# Designing a minibinder for a bacterial 8-oxo-dGTP diphosphatase

Target: MDHHHVAIALISRHGRWLVQQRRAGVPLAGSWEFPGGKVEAGESGATALLREVMEEVGMAVTIDRALPPLTHDYADRRVTLHPFVCTATDAPVACEGQLLRWVTAEELANLEIPAANRALLSHLQAGEGAR

Starting binder: EEEDEEEEKEVKKYILLLKELIKYAKNPEEQARVFRRVMKLKSFRNALKNRKRRDRILRELKKEFPGSGFYKIFKELLKEL

Co-folded model of the target and the binder:
């Protein structure tokens, strides 16, 4: 079974979290995700996170802390999410032509998000970006 | 003036990225891998095409990371540009 590791950034500002919607080539209608990407061989999750956030949203973030990994089994693969709580002062840029939104945890709960990401909602509701 | 301000912000972003990344690279081999991954970023490679910006990045690297392996790696990668 293939096992994929994906680093994701929980970037907050004024009580809201940065999320992005994949650019349509084949529409994943309404699907939103946190900035991030696959951890490559020989790369740490933190390194993948910092690299992918710069590539996708043009931000140099500071990692405040790592949250516990979340593993989800799909029919043909295992995905482990490596979440990092991050801060940054610069405005994000849609570097890949994606849609960007700042959403509250309540708003995020009402968006279409991948099943693996739903477990993160409890961390967001527990005040990870309450400010 | 506005262009200079924007240029400084752009250079500072890459320096901040490297400062955070180096926390996760404990030896020269890991540092080399980290830097090479940053060099693959399209925006960073485009930034290096401007000689004034490239020189500014080099000055900031020397200032922020004295004695690091980044200079050697940076010089090697510039030969590819």
């Amino acid at each position: 079974m293939d096992h994929h590791h994906v680093a994701i950034a929980l970037i907050s500002r004024h009580g809201r979290w940065l999320v992005q919607q994949r650019r349509a080539g084949v529409p994943l209608a309404g699907s939103w995700e946190f900035p991030g990407g696959k951890v490559e061989a020989g790369e740490s999750g933190a390194t993948a996170l910092l690299r992918e956030v710069m590539e996708e949203v043009g931000m140099a973030v500071t990692i405040d802390r790592a949250l516990p990994p979340l593993t989800h089994d799909y029919a043909d693969r295992r995905v482990t999410l490596h979440p990092f709580v991050c801060t940054a002062t610069d405005a994000p840029v849609a570097c890949e032509g994606q849609l960007l939104r700042w959403v509250t945890a309540e708003e995020l709960a009402n968006l279409e998000i991948p099943a693996a990401n739903r477990a993160l909602l409890s961390h967001l509701q527990a005040g990870e970006g309450a400010r | 003036e506005e262009e200079d301000e924007e240029e400084e912000k752009e250079v500072k972003k890459y320096i901040l990225l490297l400062k955070e990344l180096i926390k996760y690279a404990k030896n020269p081999e890991e540092q080399a891998r980290v830097f090479r991954r940053v060099m693959k970023l399209k925006s960073f490679r485009n930034a290096l095409k401007n000689r004034k910006r490239r020189d500014r990045i080099l000055r900031e690297l020397k200032k922020e990371f004295p004695g690091s392996g980044f200079y050697k790696i940076f010089k090697e990668l510039l030969k590819e540009l």

Every structure and every effect on binding described here comes from computation, not measurement.

## p.Arg33Glu and p.Arg37Glu

What happens when two arginines in the binder's second helix become glutamates? The design scores below the starting binder, which remains the reference. Arg33 only grazes target Gly42, but Arg37 forms salt bridges with target Glu40 and Glu43 and hydrogen-bonds to the Ala41 backbone. Neither glutamate holds a contact, plausibly because this acidic loop repels them.

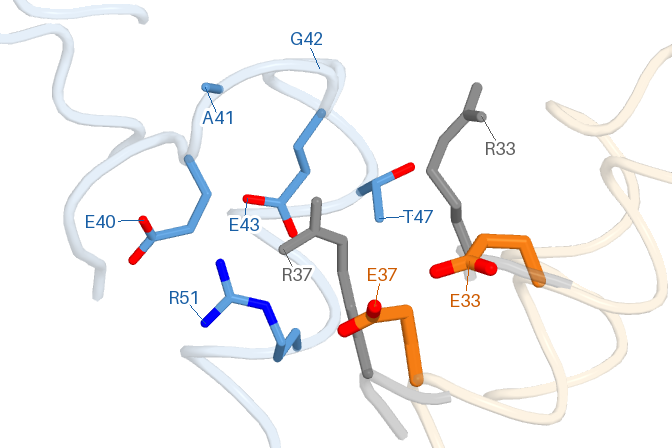
Replacements p.Arg33Glu and p.Arg37Glu near target Glu40 and Glu43, with old side chains gray, new ones orange and target residues blue. Each close-up shows one of several predicted models, with close polar atoms joined by dashes; the text goes by what most predictions agree on, which may be fewer bonds.

## p.Arg37Tyr

How does tyrosine fare at position 37? It scores about level, so Arg37 stays. Tyrosine trades the loop contacts for packing against target Arg51 and a hydrogen bond to target Glu55, apparently an even exchange.

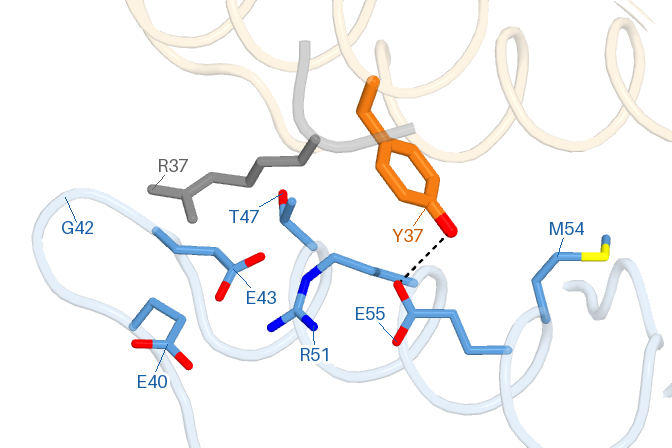
Replacement p.Arg37Tyr with target Glu43, Arg51 and Glu55.

## p.Lys13Ser and p.Tyr24Val

What if Lys13 and Tyr24, in the binder's first helix, become serine and valine? This is expected to hurt greatly. In the reference, Lys13 hydrogen-bonds to the target's Gly58 backbone and touches Asp90, while Tyr24 covers target Ala46, Leu50 and Ile63. Shorter side chains may not reach, but no reliable complex emerges to check.

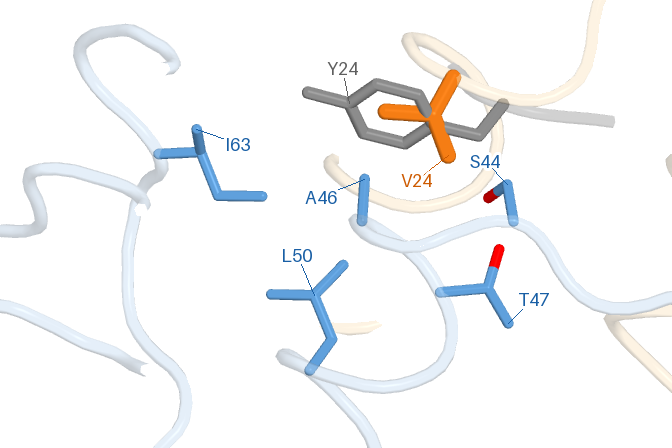
Replacement p.Tyr24Val beside target Ala46, Leu50 and Ile63.

## p.Leu16Ile and p.Leu17Gly

And if two leucines in that helix become isoleucine and glycine? The design scores far below the reference and cannot be placed with confidence. Leu16 merely brushes target Ala60, whereas Leu17 rests against target Leu50 and Met54. Glycine removes that hydrophobic side chain and may loosen the helix, though either replacement could contribute.

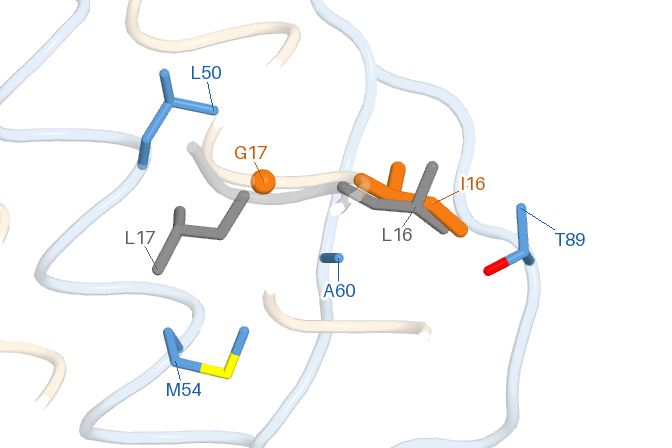
Replacements p.Leu16Ile and p.Leu17Gly near target Leu50, Met54 and Ala60.

## p.Arg33Ile

What does isoleucine do at position 33? It is expected to help greatly, and this design becomes the reference. Ile33 settles against target Gly42, which arginine hardly reaches, while binder Val34 and Val38 gain contacts with target Thr47 and Arg51, respectively. A compact, nonpolar side chain seems to let the second helix sit more snugly.

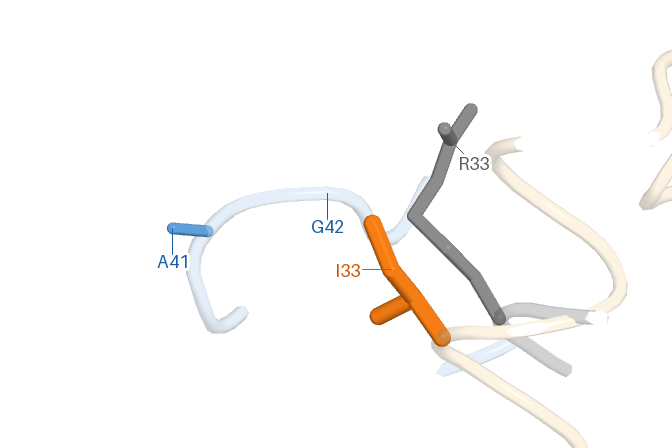
Replacement p.Arg33Ile beside target Ala41 and Gly42.

## p.Glu30Tyr

One turn earlier, what comes of replacing binder Glu30 with tyrosine? The result scores far below the reference. Glutamate only skims the surface; tyrosine lies against target Gly42 and Glu43 and hydrogen-bonds to Thr47 and the Ser44 backbone. Yet binder Ile33 and Val38 lose their packing, suggesting that the ring gains contacts at its neighbours' expense.

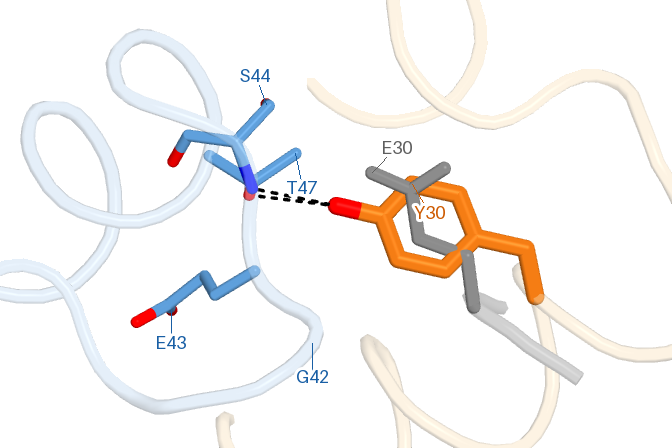
Replacement p.Glu30Tyr with target Gly42, Glu43, Ser44 and Thr47.

## p.Ile33Val and p.Arg37Met

How about valine at 33 with methionine at 37? The pair is expected to hurt badly. The shorter valine loses target Gly42. Methionine touches target Thr47 and Arg51 but cannot reproduce arginine's polar bonds to the loop, and binder Val34 and Val38 lose contacts too.

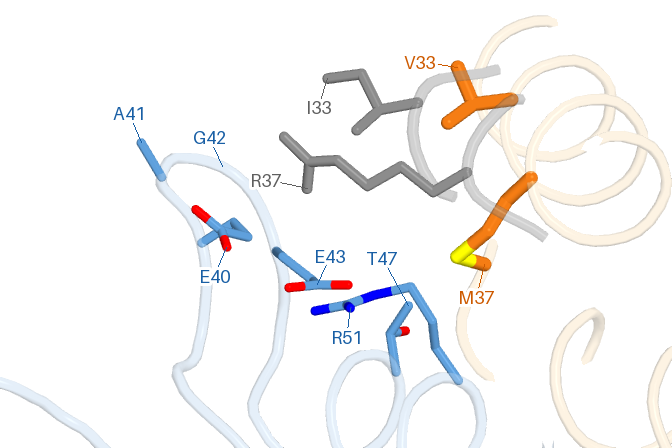
Replacements p.Ile33Val and p.Arg37Met near target Gly42, Glu43 and Arg51.

## p.Glu20Arg and p.Leu21Phe

In the first helix, what follows from arginine at 20 and phenylalanine at 21? The design scores far below the reference. Glu20 ordinarily touches target Leu50 and Thr62 and hydrogen-bonds to the Ile63 backbone, while Leu21 meets target Thr47 and Leu50. Larger side chains might crowd this patch, but the new placement is too uncertain to tell.

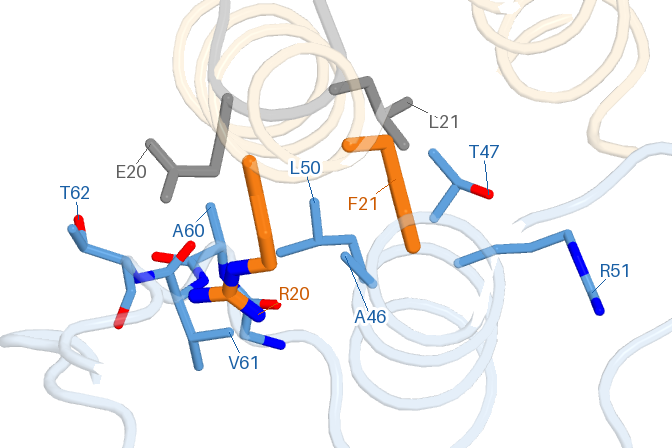
Replacements p.Glu20Arg and p.Leu21Phe, overlaid on the reference pose, near target Thr47, Leu50 and Thr62.

## p.Leu16Lys

What does lysine bring to position 16? It is expected to hurt substantially. Unlike leucine, it packs against target Ala60 and hydrogen-bonds to its backbone. However, binder Glu20 loses target Thr62 and Ile63, and binder Val38 loses target Arg51, which probably outweighs the new bond.

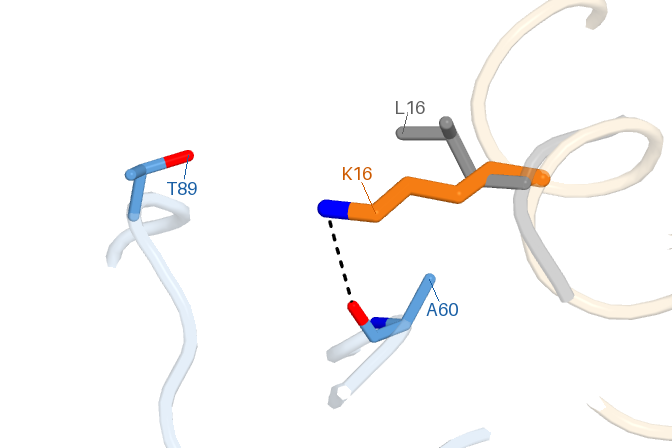
Replacement p.Leu16Lys beside target Ala60 and Thr89.

## p.Leu17Met and p.Val34Leu

What about one conservative replacement in each helix, methionine at 17 and leucine at 34? Together they score far below the reference. Met17 keeps target Met54 but loses Leu50, while Leu34 retains target Thr47. Binder Leu41 and Lys42 gain contacts as Ile33, Arg37 and Val38 shed some, hinting at a shifted second helix.

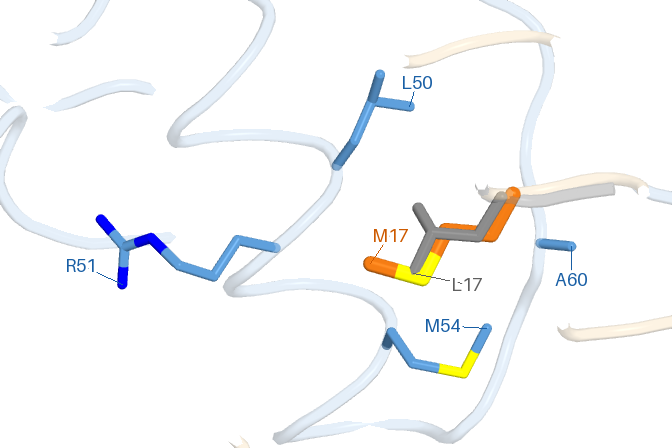
Replacement p.Leu17Met near target Leu50 and Met54.

## p.Leu41Ile

In the binder's loop, how does isoleucine compare with Leu41? It scores below the reference. It keeps leucine's contacts with target Met54 and Glu55 and adds Arg51, so the contacts do not explain the drop.

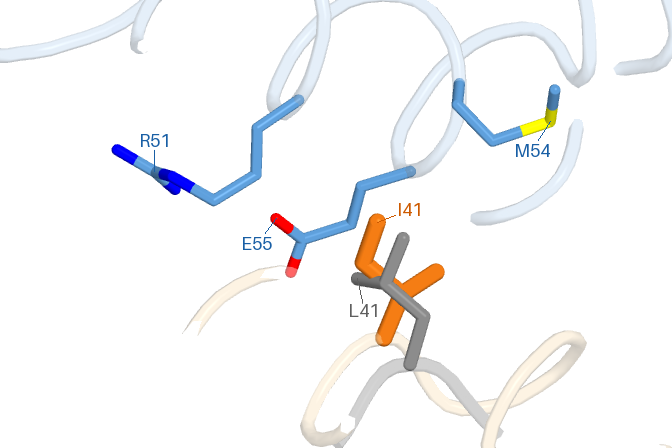
Replacement p.Leu41Ile with target Arg51, Met54 and Glu55.

## p.Tyr24His

What if histidine replaces binder Tyr24? Predicted binding is essentially unchanged, and the reference stands. The smaller ring keeps target Ala46 and Ile63 but loses Leu50. Binder Glu30 perhaps compensates by meeting target Glu43 and hydrogen-bonding to Ser44.

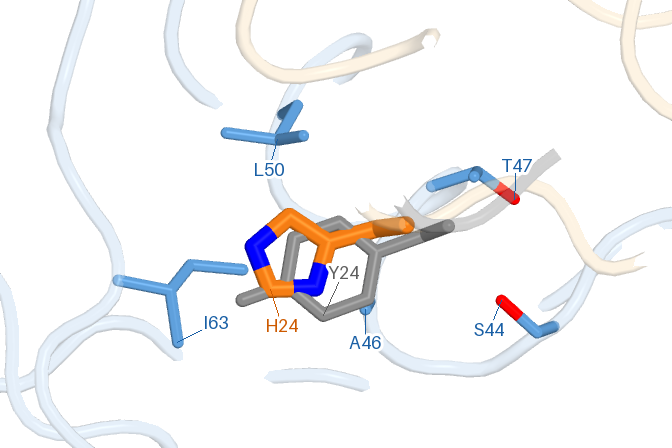
Replacement p.Tyr24His beside target Ala46, Leu50 and Ile63.

## p.Glu7Ile and p.Tyr24His

And that histidine together with isoleucine at 7, early in the first helix? This design scores above the reference and takes its place. His24 again meets target Ala46 and Ile63, and binder Glu30 engages target Glu43, Ser44 and Thr47, although binder Leu17 and Leu21 lose target Leu50. Comparison with histidine alone points to a role for Ile7, presumably indirect, since neither residue at 7 holds a target contact.

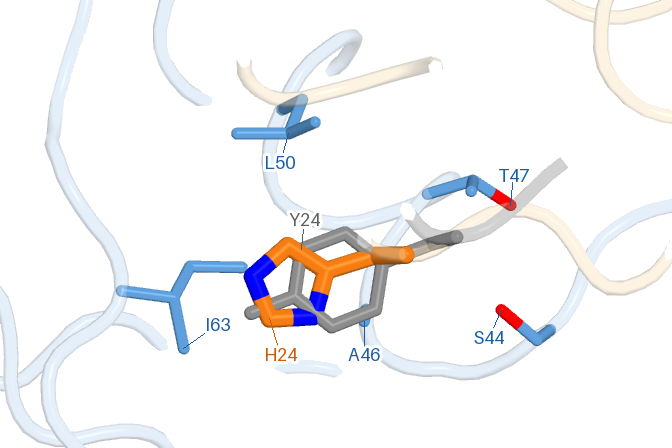
Replacement p.Tyr24His with target Ser44, Ala46 and Ile63.

## p.Leu61Ala

What is the effect of alanine at 61, in the binder's fourth helix? It is expected to hurt severely, and no dependable binding arrangement emerges. Leu61 has no lasting contact with the target, so it may instead support the binder's own fold.

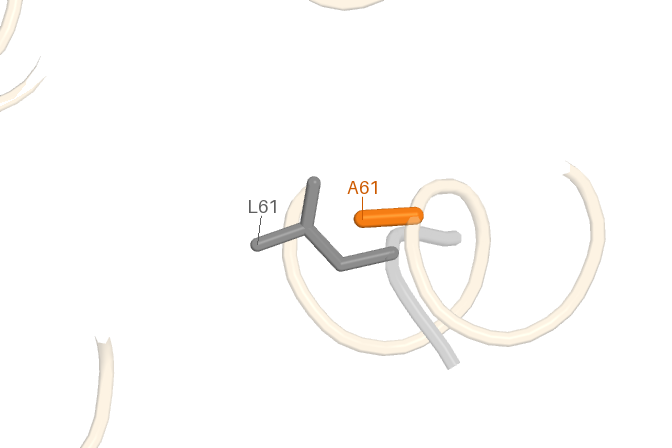
Replacement p.Leu61Ala, with no target residue close enough to draw.

## p.Glu20Leu and p.Arg37Asp

How do leucine at 20 and aspartate at 37 fare together? They score far below the reference, with no trustworthy placement. Leucine cannot make glutamate's hydrogen bond to target Ile63, and aspartate puts negative charge where arginine pairs with target Glu43. Repulsion is plausible, but this pair does not isolate it.

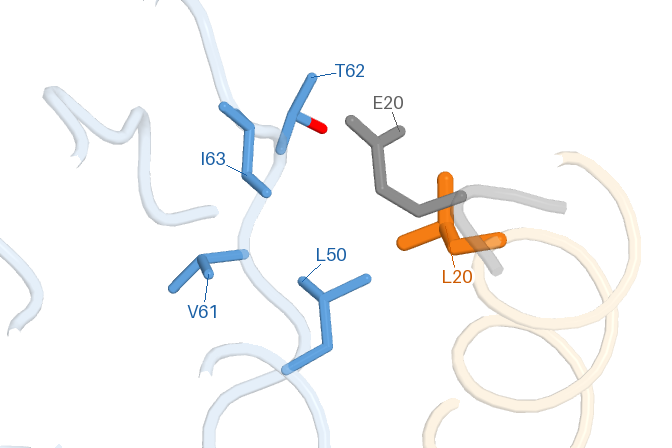
Replacement p.Glu20Leu near target Leu50, Thr62 and Ile63.

## p.Leu17Ser and p.Glu30Arg

What of serine at 17 with arginine at 30? These are expected to hurt greatly, and the binder's position becomes uncertain. Small, polar serine is probably a poor substitute for leucine against target Met54, and arginine may disrupt Glu30's hydrogen bonds to target Ser44 and Thr47.

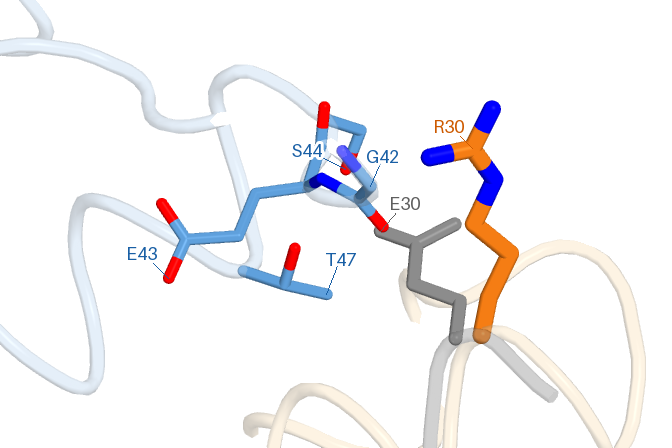
Replacement p.Glu30Arg, overlaid on the reference pose, near target Glu43, Ser44 and Thr47.

## p.Leu17Phe and p.Glu20Leu

What happens with phenylalanine at 17 and leucine at 20? The pair is expected to help, and both enter the reference. Phe17 reaches target Leu50 as well as Met54. Leu20 gives up the hydrogen bond to target Ile63, keeps Leu50 and Thr62, and adds Ala60. Binder Val34 loses target Thr47, but fuller coverage of the hydrophobic patch seems to outweigh that.

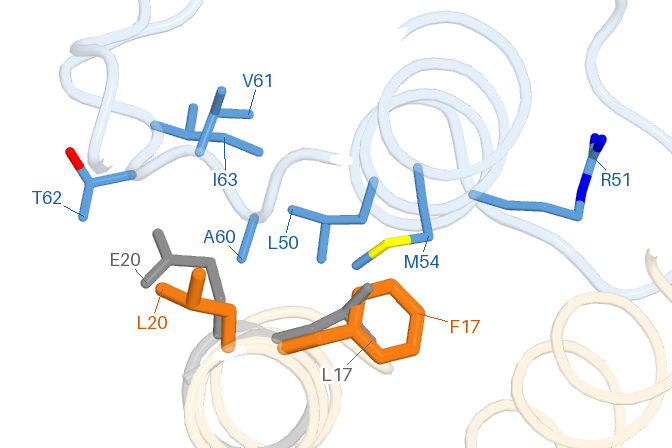
Replacements p.Leu17Phe and p.Glu20Leu with target Leu50, Met54, Ala60 and Thr62.

## p.Ile22Val

How does valine compare with Ile22 in the binder's first helix? The two score about the same, and isoleucine stays. Neither engages the target consistently, which may explain the tolerance.

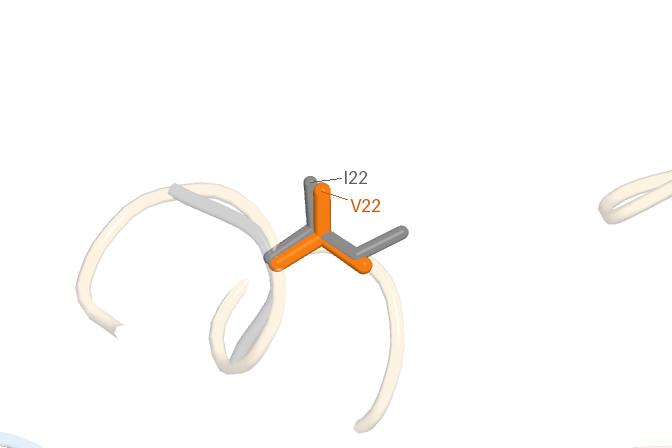
Replacement p.Ile22Val, with no target residue near enough to show.

## p.Glu10Asp and p.Glu80Lys

What about aspartate at 10 and lysine at 80, in the first and fifth helices? The design scores below the reference. Neither position holds a target contact before or after, so the effect appears indirect. Binder Phe17, Leu21 and His24 gain contacts while Leu20, Glu30 and Val34 lose some, leaving no clear explanation.

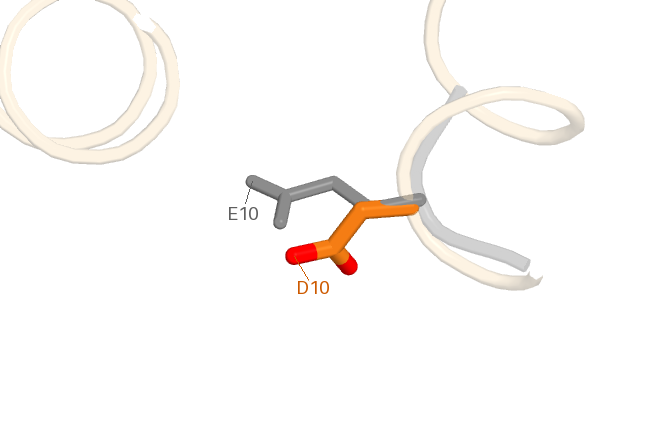
Replacement p.Glu10Asp, with no target residue within drawing distance.

## What this target wants from a binder

The best design carries p.Glu7Ile, p.Leu17Phe, p.Glu20Leu, p.Tyr24His and p.Arg33Ile. It scores far above the start, with a confidently predicted interface.

Its sequence: EEEDEEIEKEVKKYILFLKLLIKHAKNPEEQAIVFRRVMKLKSFRNALKNRKRRDRILRELKKEFPGSGFYKIFKELLKEL

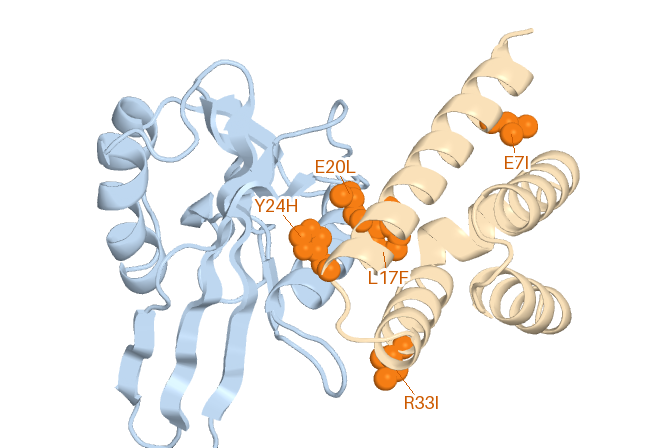
The final complex, with the target pale blue, the binder pale orange and side chains that differ from the start as orange spheres.

Along the binder's first helix, the predictions favor substantial hydrophobic side chains at 17 and 20, together covering target Leu50, Met54, Ala60 and Thr62, and a ring at 24 against target Ala46 and Ile63. Leucines at 16 and 21 flank this patch. At its edge, binder Lys9 pairs with target Asp90, and binder Lys13 hydrogen-bonds to the target's Gly58 backbone.

Along the second helix, they favor Glu30 for hydrogen bonds to target Ser44 and Thr47, and Arg37 for the acidic loop, although tyrosine scores similarly in the starting binder. Isoleucine at 33 brings the one large gain, even though its own contact is not among the final ones.

The predictions disfavor tyrosine at 30, lysine at 16, isoleucine at 41 and alanine in place of Leu61. Acids at 37 and tiny residues at 17 also look risky, though they appear only in paired replacements. Judge any new contact by what the rest of the interface gives up for it.